The target is a DUF1508 domain-containing protein from Actinomycetes, possibly just one domain of it.

Target sequence: MSVQVSCSGMIDPVDAINKSNVQSAVVEGRTLELRQGDVGGVQHAWARLSDAHDGDVVWLEISGDGGKTWIKCDRRTIRAGRRNYTDAQRTVNDAQVCMRAVAQLGDSRYQTAAWC

Starting antibody Fv, with heavy (HC) and light (LC) chains each numbered sequentially: VH: QVQLVESGGGLVQPGGSLRLSCAASGFIIRYSDMSWVRQAPGKGLEWVSAIESGGGDTYYADSVKGRFTISRDNSKNTLYLQMNSLRAEDTAVYYCARESQYISDSFPLEVWGQGTLVTVSS VL: QSALTQPASVSGSPGQSITISCTGTSSGGINYNYISWYQQHPGKAPKLMIYGASSRPSGVSNRFSGSKSGNTASLTISGLQAGDEADYYCSSSSIRELSYVFGTGTKVEIK

The two are predicted to dock like this:
């Protein structure tokens, strides 16, 4: 009753259009965002950490069992002059496939609500 | 079957250089956070270096900073450790290890290779 | 001077329970929520036994259990068997810096 999920096939969403936040949370002065947008006519989602500090960590989490278990995809440490967002994964029109954005700020971990 | 196989260990003189390889099979190294861990003869485990899956940032124990370089070649599905300016205290079995991708309160080193011995001696 | 101190050895009789402690200092920024335990037989690679202080990976016997209190994490082995004779290491990870600290190691002996 679960869908197999993986980090394979993720792409840079730099050229995504119709972008918006589908989930967000303000955490320790940063904004943790689950973004969506279209790349080549196909909806994708990715994680972004706005107002981040050097050394903050962001990744995308994907679930195939409705948010019971998650895999970590594309963990990135944020540095000056580099991306504050992950590669993007194709969304799936299936309630079992969920995504969320996750950040590690020092010793504390934060996440958005799941988006299925 | 997920597997890691280290190679490239051997005998080297102090001040010398050596490159270790870790061939991965059963998973794609590009999307894995990977580490090197060493163990001197009769001693405990010591973390050496890690490479981040996204962006490729690298991290080092203070004992090896400036001398060792972790890298990967995604087309060969292989992790490397370039060791320069070797010292006697670098003598150890070197393991590569993969961090668990599955979410928990920690991200332990889940998959380990069998190790390759590096001996630094005159 | 390791940030995680373990006893050098612990012994027990077959069928008994033993506990291995892993104690951190108050300095050094160690997050005890990220404690893992590894088993290592002589000449072999370490094997993950416990993560997240108390969780078992698939395929690890329920004779192995982990706990934490204050600055101390503990690994308990119940129903001690000859195959449990090995070295055991606790470890703390830093997700932010993608780094690990290993404890000093404990040799488990069966008498």
């Amino acid at each position: 009753m679960s869908v197999q999920v993986s980090c394979s096939g993720m792409i840079d969403p730099v050229d995504a259009i119709n972008k918006s936040n589908v989930q967000s949370a303000v955490v320790e002065g940063r904004t943790l965002e689950l973004r969506q947008g279209d790349v080549g006519g196909v909806q994708h989602a990715w994680a972004r950490l706005s107002d981040a500090h050097d050394g903050d960590v962001v990744w995308l989490e994907i679930s195939g069992d409705g948010g019971k278990t998650w895999i970590k995809c594309d963990r990135r440490t944020i540095r000056a002059g580099r991306r504050n967002y992950t590669d993007a994964q194709r969304t799936v029109n299936d309630a079992q496939v969920c995504m969320r954005a996750v950040a590690q700020l020092g010793d504390s971990r934060y996440q958005t609500a799941a988006w299925c | 079957q997920v597997q890691l196989v280290e190679s490239g260990g051997g005998l080297v003189q102090p001040g010398g250089s050596l490159r270790l390889s870790c061939a991965a099979s059963g998973f794609i190294i590009r999307y894995s956070d990977m580490s090197w861990v060493r163990q001197a003869p009769g001693k405990g485990l010591e973390w050496v270096s890690a490479i981040e899956s996204g962006g490729g940032d690298t991290y080092y124990a203070d004992s090896v900073k400036g001398r060792f370089t972790i890298s990967r070649d995604n087309s060969k599905n292989t992790l490397y450790l370039q060791m320069n300016s070797l010292r006697a205290e670098d003598t150890a079995v070197y393991y590569c290890a993969r961090e668990s991708q599955y979410i928990s309160d920690s991200f332990p080193l889940e998959v380990w290779g069998q190790g390759t011995l590096v001996t630094v001696s005159s | 001077q390791s940030a995680l101190t373990q006893p050098a050895s612990v012994s027990g009789s077959p069928g008994q329970s033993i506990t291995i402690s892993c104690t951190g200092t108050s300095s050094g920024g160690i997050n005890y929520n990220y404690i893992s335990w590894y088993q290592q037989h002589p000449g072999k690679a370490p094997k993950l036994m416990i993560y997240g202080a108390s969780s078992r990976p698939s395929g690890v016997s329920n004779r192995f259990s982990g706990s934490k209190s204050g600055n101390t994490a503990s690994l308990t082995i119940s129903g001690l068997q000859a195959g449990d004779e090995a070295d055991y290491y606790c470890s703390s990870s830093s997700i932010r810096e993608l780094s690990y600290v290993f404890g000093t190691g404990t040799k488990v002996e069966i008498k």

Every structure and binding effect described here comes from a prediction model, not from a laboratory test.

## Round 1: LC Tyr34

With arginine in place of LC Tyr34, the binder is predicted to bind the target much as before. The tyrosine has no consistent target contact, while the arginine forms a salt bridge with the target's Asp107 and hydrogen-bonds to its backbone. Meanwhile, HC Ile103 stops touching the target's Glu61 and Lys72, which may cancel the gain. The starting design remains the running best.

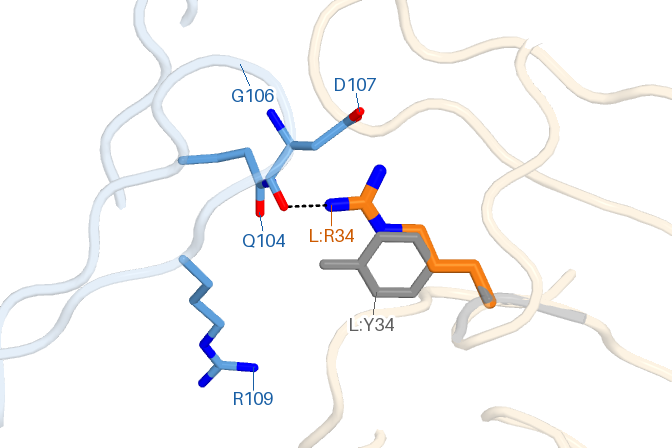
Arginine in place of LC Tyr34 near the target's Asp107, with the old side chain gray, the new one orange and target residues blue. Only one of the repeated predictions is pictured each time, with dashes for its possible hydrogen bonds; the text counts only contacts that most of the models share.

## Round 2: HC Gly54

Now, when it comes to asparagine in place of HC Gly54, predicted binding gets worse. The glycine makes a backbone-to-backbone hydrogen bond with the target's Arg75. Asparagine trades this for bonds to the target's Asp74, Asp87 and Arg76, and salt bridges disappear between HC Arg30 and target Asp74 and between HC Asp33 and target Lys72. A side chain here seems to disturb its neighbors, so glycine stays.

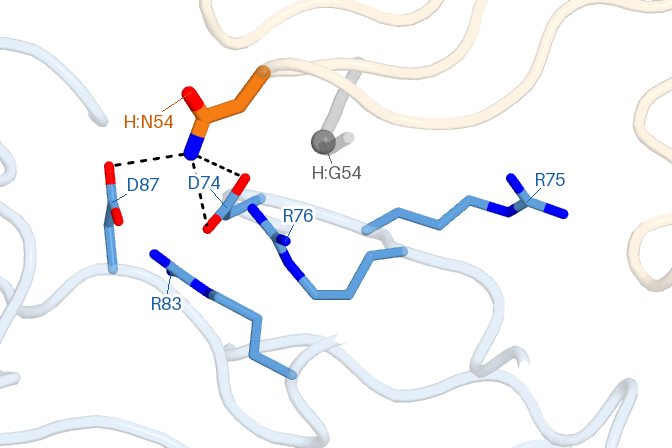
Asparagine in place of HC Gly54, with the target's Asp74, Arg75, Arg76 and Asp87.

## Round 3: HC Glu52

What is modeled here is glutamine in place of HC Glu52, and it appears to enhance binding. Glutamine keeps the packing along the target's Arg75 to Thr77 and the hydrogen bonds to Thr77, but gives up the salt bridge to Arg75. That arginine now pairs with HC Asp33, which leaves the target's Lys72, and with HC Glu99. The backbone of HC Ser100 also bonds to Lys72.

Removing one charge may let the remaining acids find better partners. This becomes the running best.

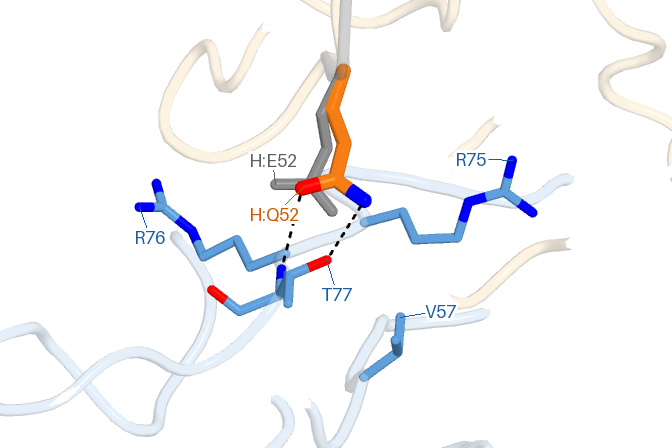
Glutamine in place of HC Glu52, with the target's Arg75, Arg76 and Thr77.

## Round 4: HC Phe107

The variant with tyrosine in place of HC Phe107 is predicted to bind worse and is dropped. Either ring rests against the target's Arg75. The added hydroxyl bonds to the target's Gln104, but LC Tyr34 loses the bond it now has to that same residue. The polar group apparently displaces an interaction instead of adding one.

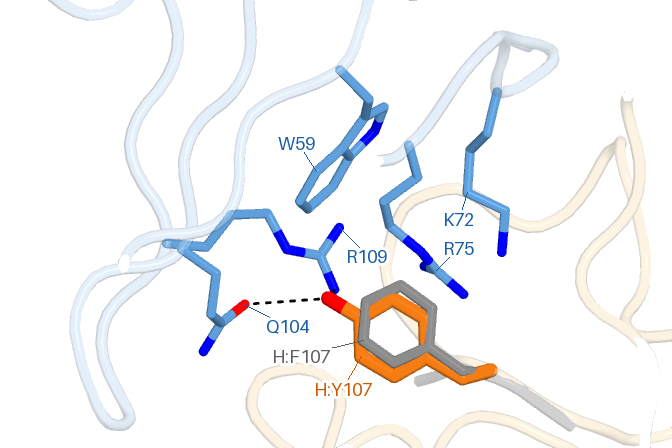
Tyrosine in place of HC Phe107, with the target's Arg75 and Gln104.

## Round 5: HC Asp57

From what the model says, glycine in place of HC Asp57 likely diminishes binding sharply. The aspartate forms salt bridges with the target's Arg79 and Arg82, and without it the complex cannot be placed reliably. A negative charge facing these loop arginines looks like an anchor, although glycine's flexibility could also hurt. Aspartate stays.

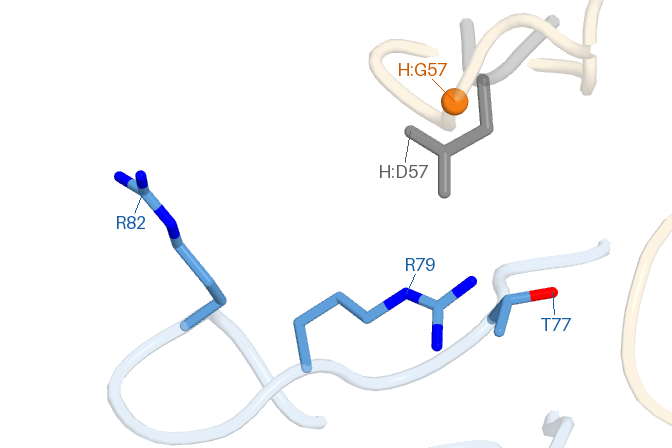
Glycine in place of HC Asp57, with the target's Arg79 and Arg82.

## Round 6: HC Asp33 and LC Ile95

With tryptophan in place of HC Asp33 and glycine in place of LC Ile95, the binder is expected to bind far less avidly. The aspartate pairs with the target's Arg75, and the isoleucine nestles against its Val57, Trp59, Arg75 and Gln104. The changes remove a charge partner and a hydrophobic contact together. No dependable complex emerges, so the blame cannot be divided, and neither is kept.

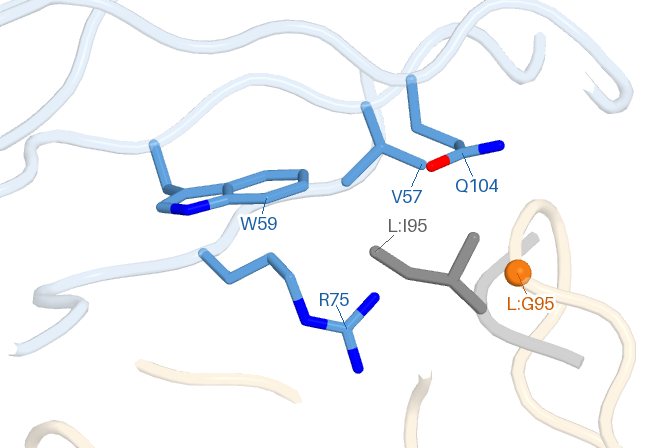
Glycine in place of LC Ile95, with the target's Val57, Trp59, Arg75 and Gln104.

## Round 7: HC Gln52 and Gln101

When it comes to glutamate in place of HC Gln52 and serine in place of HC Gln101, predicted binding gets much worse. Glutamate reclaims the target's Arg75, undoing the charge pairings gained in round 3. Serine keeps the backbone bond to the target's Lys72 but loses the glutamine's contact with target Ile71. The fall exceeds the gain in round 3, suggesting that serine adds a cost of its own. Both glutamines stay.

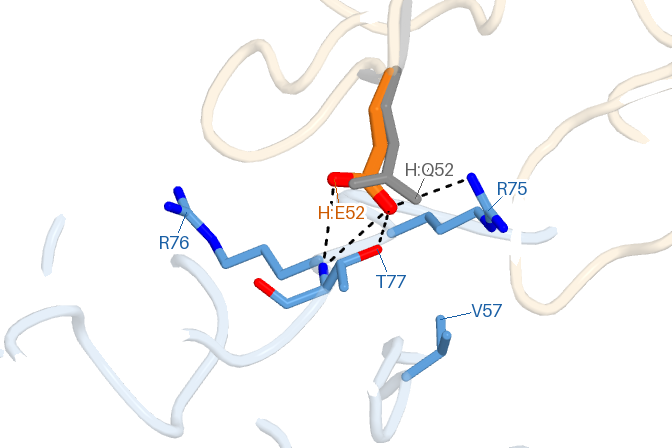
Glutamate in place of HC Gln52, with the target's Arg75, Arg76 and Thr77.

## Round 8: HC Tyr31 and Gly55

Modeled here are tryptophan in place of HC Tyr31 and arginine in place of HC Gly55, and they appear to impair binding severely. Tryptophan still touches the target's Cys7 and reaches Ser8, but loses the tyrosine's packing and hydrogen bond at target Met10. Where glycine only brushes the target's Arg76, arginine puts positive charge beside Arg76 and Arg83. HC Arg30 also loses its salt bridges to the target's Asp74 and Asp87. Repulsion and poorer fit could both contribute, and the pair is discarded.

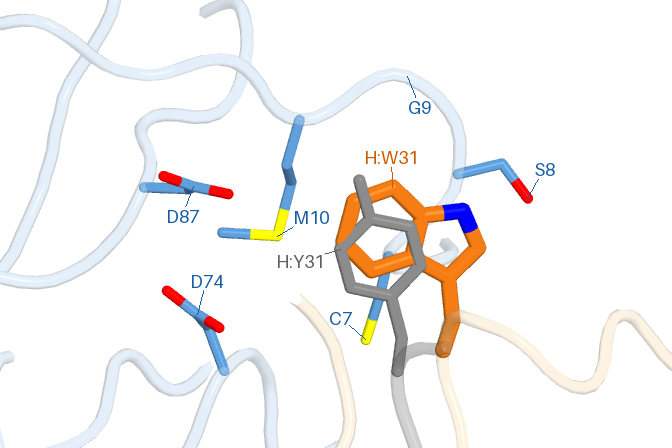
Tryptophan in place of HC Tyr31, with the target's Cys7, Ser8 and Met10.

## Round 9: HC Ile103 and LC Arg96

The variant with methionine in place of HC Ile103 and asparagine in place of LC Arg96 is predicted to bind far worse and is set aside. In the running best, the isoleucine has no lasting target contact and the arginine lies against the target's Gly106. The variant yields no trustworthy arrangement, and such modest contacts do not explain why.

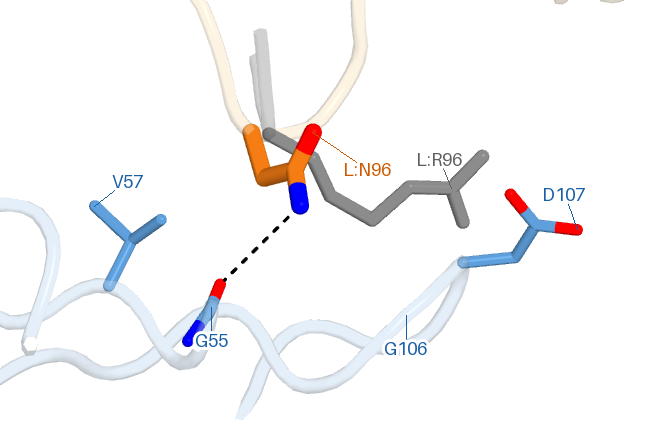
Asparagine in place of LC Arg96, with the target's Gly106 and Asp107.

## Round 10: HC Gln52 and Ser53

According to the model, tyrosine in place of HC Gln52 with proline in place of HC Ser53 likely diminishes binding. Tyrosine touches only the target's Arg75, giving up the hydrogen bonds to Thr77. Proline sits against the target's Asp74 and Arg75 but cannot supply serine's bond to the Arg75 backbone. Other binder residues pick up Thr77, yet salt bridges to the target's Asp74 and Arg79 vanish. Packing seems a poor substitute for these polar contacts, and the running best stands.

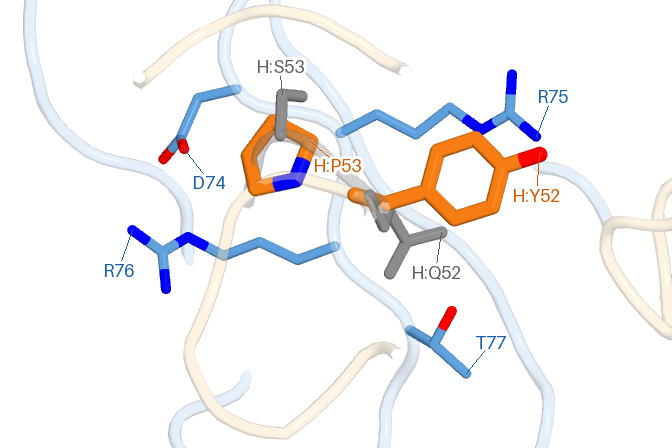
Tyrosine in place of HC Gln52 and proline in place of HC Ser53, with the target's Asp74 through Thr77.

## Round 11: HC Tyr102 and Ser104

With threonine in place of both HC Tyr102 and HC Ser104, the binder is predicted to bind more avidly. Position 102 only grazes the target before and after. HC Thr104 keeps serine's backbone bond to the target's Arg109 and adds packing against its Glu61 and Trp70, though HC Gln101 slips off target Ile71. The extra methyl group plausibly fills space, but neither change is tested alone. Both enter the running best.

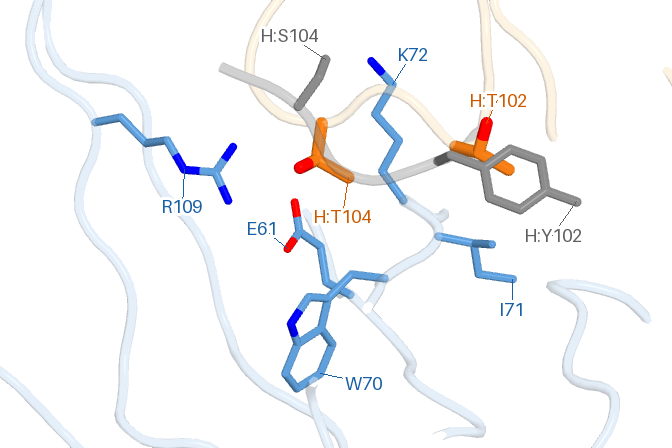
Threonine in place of HC Tyr102 and HC Ser104, with the target's Glu61, Trp70, Ile71 and Arg109.

## Round 12: HC Asp33 and Ser100

As for glutamate in place of HC Asp33 and tryptophan in place of HC Ser100, predicted binding gets worse. Glutamate touches the target's Arg75 but loses the salt bridge, despite carrying the same charge as aspartate, so length may matter. Tryptophan merely keeps the backbone bond to the target's Lys72. HC Tyr31 also lets go of target Met10, and HC Ser106 loses its backbone bond to Lys72. Neither change is carried forward.

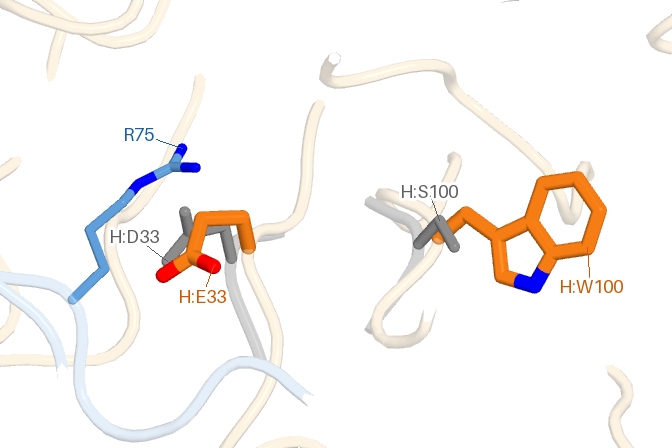
Glutamate in place of HC Asp33 and tryptophan in place of HC Ser100, with the target's Arg75.

## Round 13: HC Ile103 and Thr104

This model has tryptophan in place of HC Ile103 and valine in place of HC Thr104, and they appear to impair binding greatly. Position 103 keeps its backbone bond to the target's Lys72. Valine extends threonine's packing to the target's Ile71 and Lys72, but loses the backbone bond to Arg109. A bulky ring or a missing hydroxyl might shift the loop, though the contacts hardly explain so large a fall. The pair is dropped.

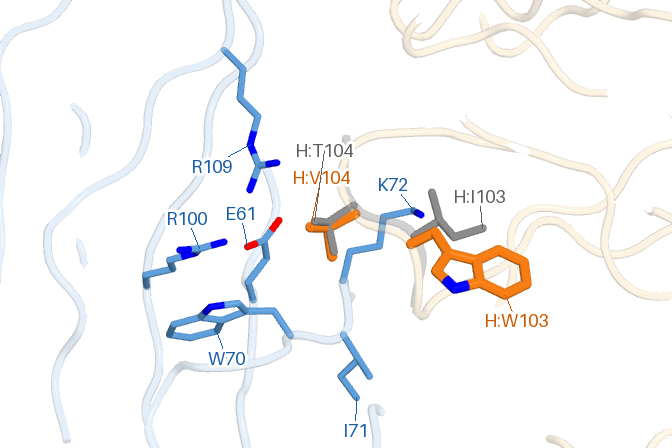
Tryptophan in place of HC Ile103 and valine in place of HC Thr104, with the target's Glu61, Trp70, Lys72 and Arg109.

## Round 14: HC Thr104

The variant with aspartate in place of HC Thr104 is predicted to bind far worse, so threonine stays. Aspartate gains salt bridges to the target's Arg100 and Arg109, but it presses against the like-charged Glu61 and loses contact with Trp70. HC Ser106 also loses its bond to the target's Lys72. Crowding acids together probably costs more than the new salt bridges return.

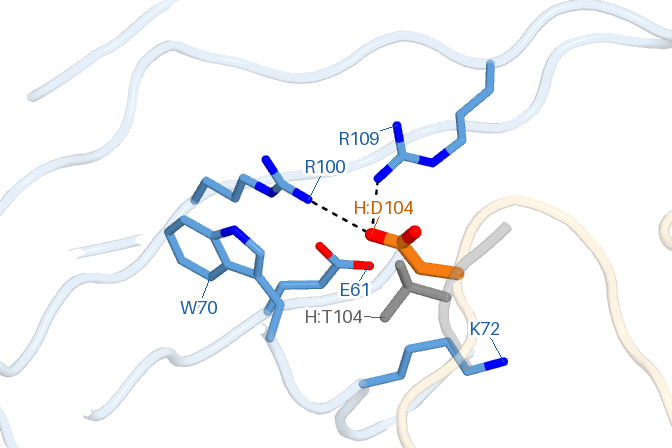
Aspartate in place of HC Thr104, with the target's Glu61, Trp70, Arg100 and Arg109.

## Round 15: HC Ser53 and Asp105

From what the model says, tyrosine in place of HC Ser53 with tryptophan in place of HC Asp105 likely diminishes binding. Tyrosine exchanges serine's bond to the target's Arg75 backbone for contact with its Cys7, Cys73 and Asp74. Tryptophan leans on the target's Arg109, which aspartate hardly reaches. However, HC Arg30 loses its salt bridges to the target's Asp74 and Asp87, perhaps crowded out by the tyrosine. Neither change is kept.

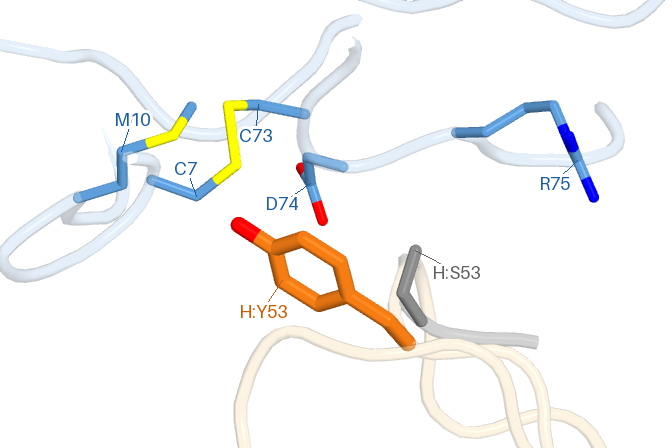
Tyrosine in place of HC Ser53, with the target's Cys7, Cys73, Asp74 and Arg75.

## Round 16: HC Asp33 and Phe107

With phenylalanine in place of HC Asp33 and arginine in place of HC Phe107, the binder is expected to bind far less avidly. Both original residues meet the target's Arg75, one by charge and one by packing. No credible complex is predicted, plausibly because Arg75 loses an acidic partner and gains a positive neighbor. The running best is unchanged.

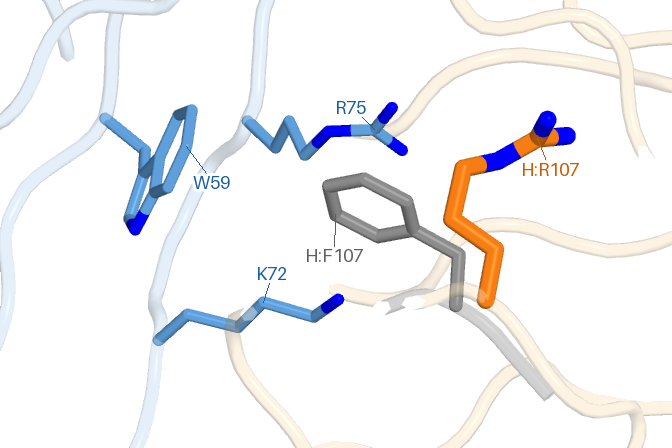
Arginine in place of HC Phe107, with the target's Trp59, Lys72 and Arg75.

## Round 17: HC Ser106 and Phe107

When it comes to histidine in place of HC Ser106 and leucine in place of HC Phe107, predicted binding gets better. Histidine keeps the backbone bond to the target's Lys72, and leucine keeps the packing against Arg75. Farther away, HC Tyr31 gains contact with the target's Asp74 and Asp87, including a hydrogen bond to the latter. HC Glu99 releases target Arg75, and LC Tyr34 releases target Gln104. The binder may settle slightly differently, but neither change can be credited alone. Both are kept.

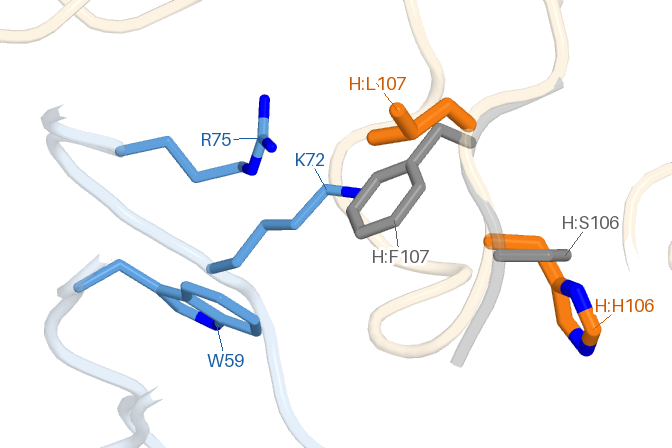
Histidine in place of HC Ser106 and leucine in place of HC Phe107, with the target's Trp59, Lys72 and Arg75.

## What this target wants

The round 17 design is the overall best, with a confidently modeled interface and predicted binding far better than the start. It carries HC Gln52, Thr102, Thr104, His106 and Leu107, with the light chain unchanged.

Final sequence: VH: QVQLVESGGGLVQPGGSLRLSCAASGFIIRYSDMSWVRQAPGKGLEWVSAIQSGGGDTYYADSVKGRFTISRDNSKNTLYLQMNSLRAEDTAVYYCARESQTITDHLPLEVWGQGTLVTVSS VL: QSALTQPASVSGSPGQSITISCTGTSSGGINYNYISWYQQHPGKAPKLMIYGASSRPSGVSNRFSGSKSGNTASLTISGLQAGDEADYYCSSSSIRELSYVFGTGTKVEIK

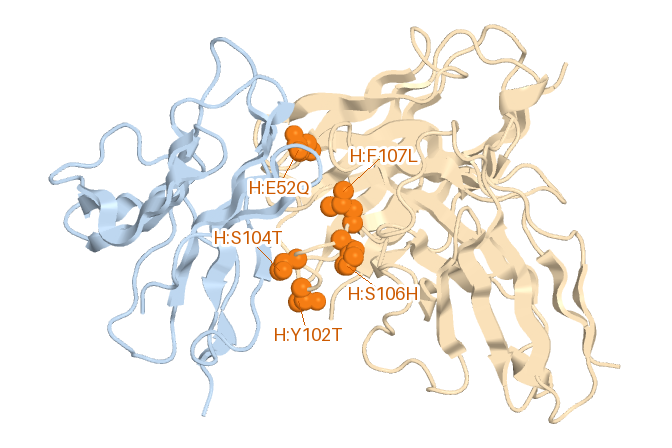
The whole final complex, with the target pale blue, the binder pale orange and side chains that differ from the start as orange spheres.

The predictions favor well-placed charges: HC Asp57 facing the target's Arg79 and Arg82, HC Asp33 facing Arg75, HC Glu99 facing Lys72, and HC Arg30 facing Asp74 and Asp87. Along the target's Arg75 to Thr77, they favor neutral hydrogen bonding from HC Gln52, Ser53 and Gly54.

The third heavy-chain loop holds the target's Lys72 largely through its backbone. In the models, it does best with a small, neutral, polar side chain at HC 104, beside target Glu61 and Trp70, and a nonpolar one at HC 107, against target Arg75. HC Tyr31 covers the target's Cys7 and Met10, while LC Ile95 rests on its Gln104.

The predictions disfavor removing the acid at HC 57 or putting one at HC 52 or 104. Judging from paired changes, they also discourage arginine at HC 55 or 107 and large rings at HC 33, 52 or 53. Above all, they favor avoiding new contacts that displace the hydrogen bonds and charge pairs already in place.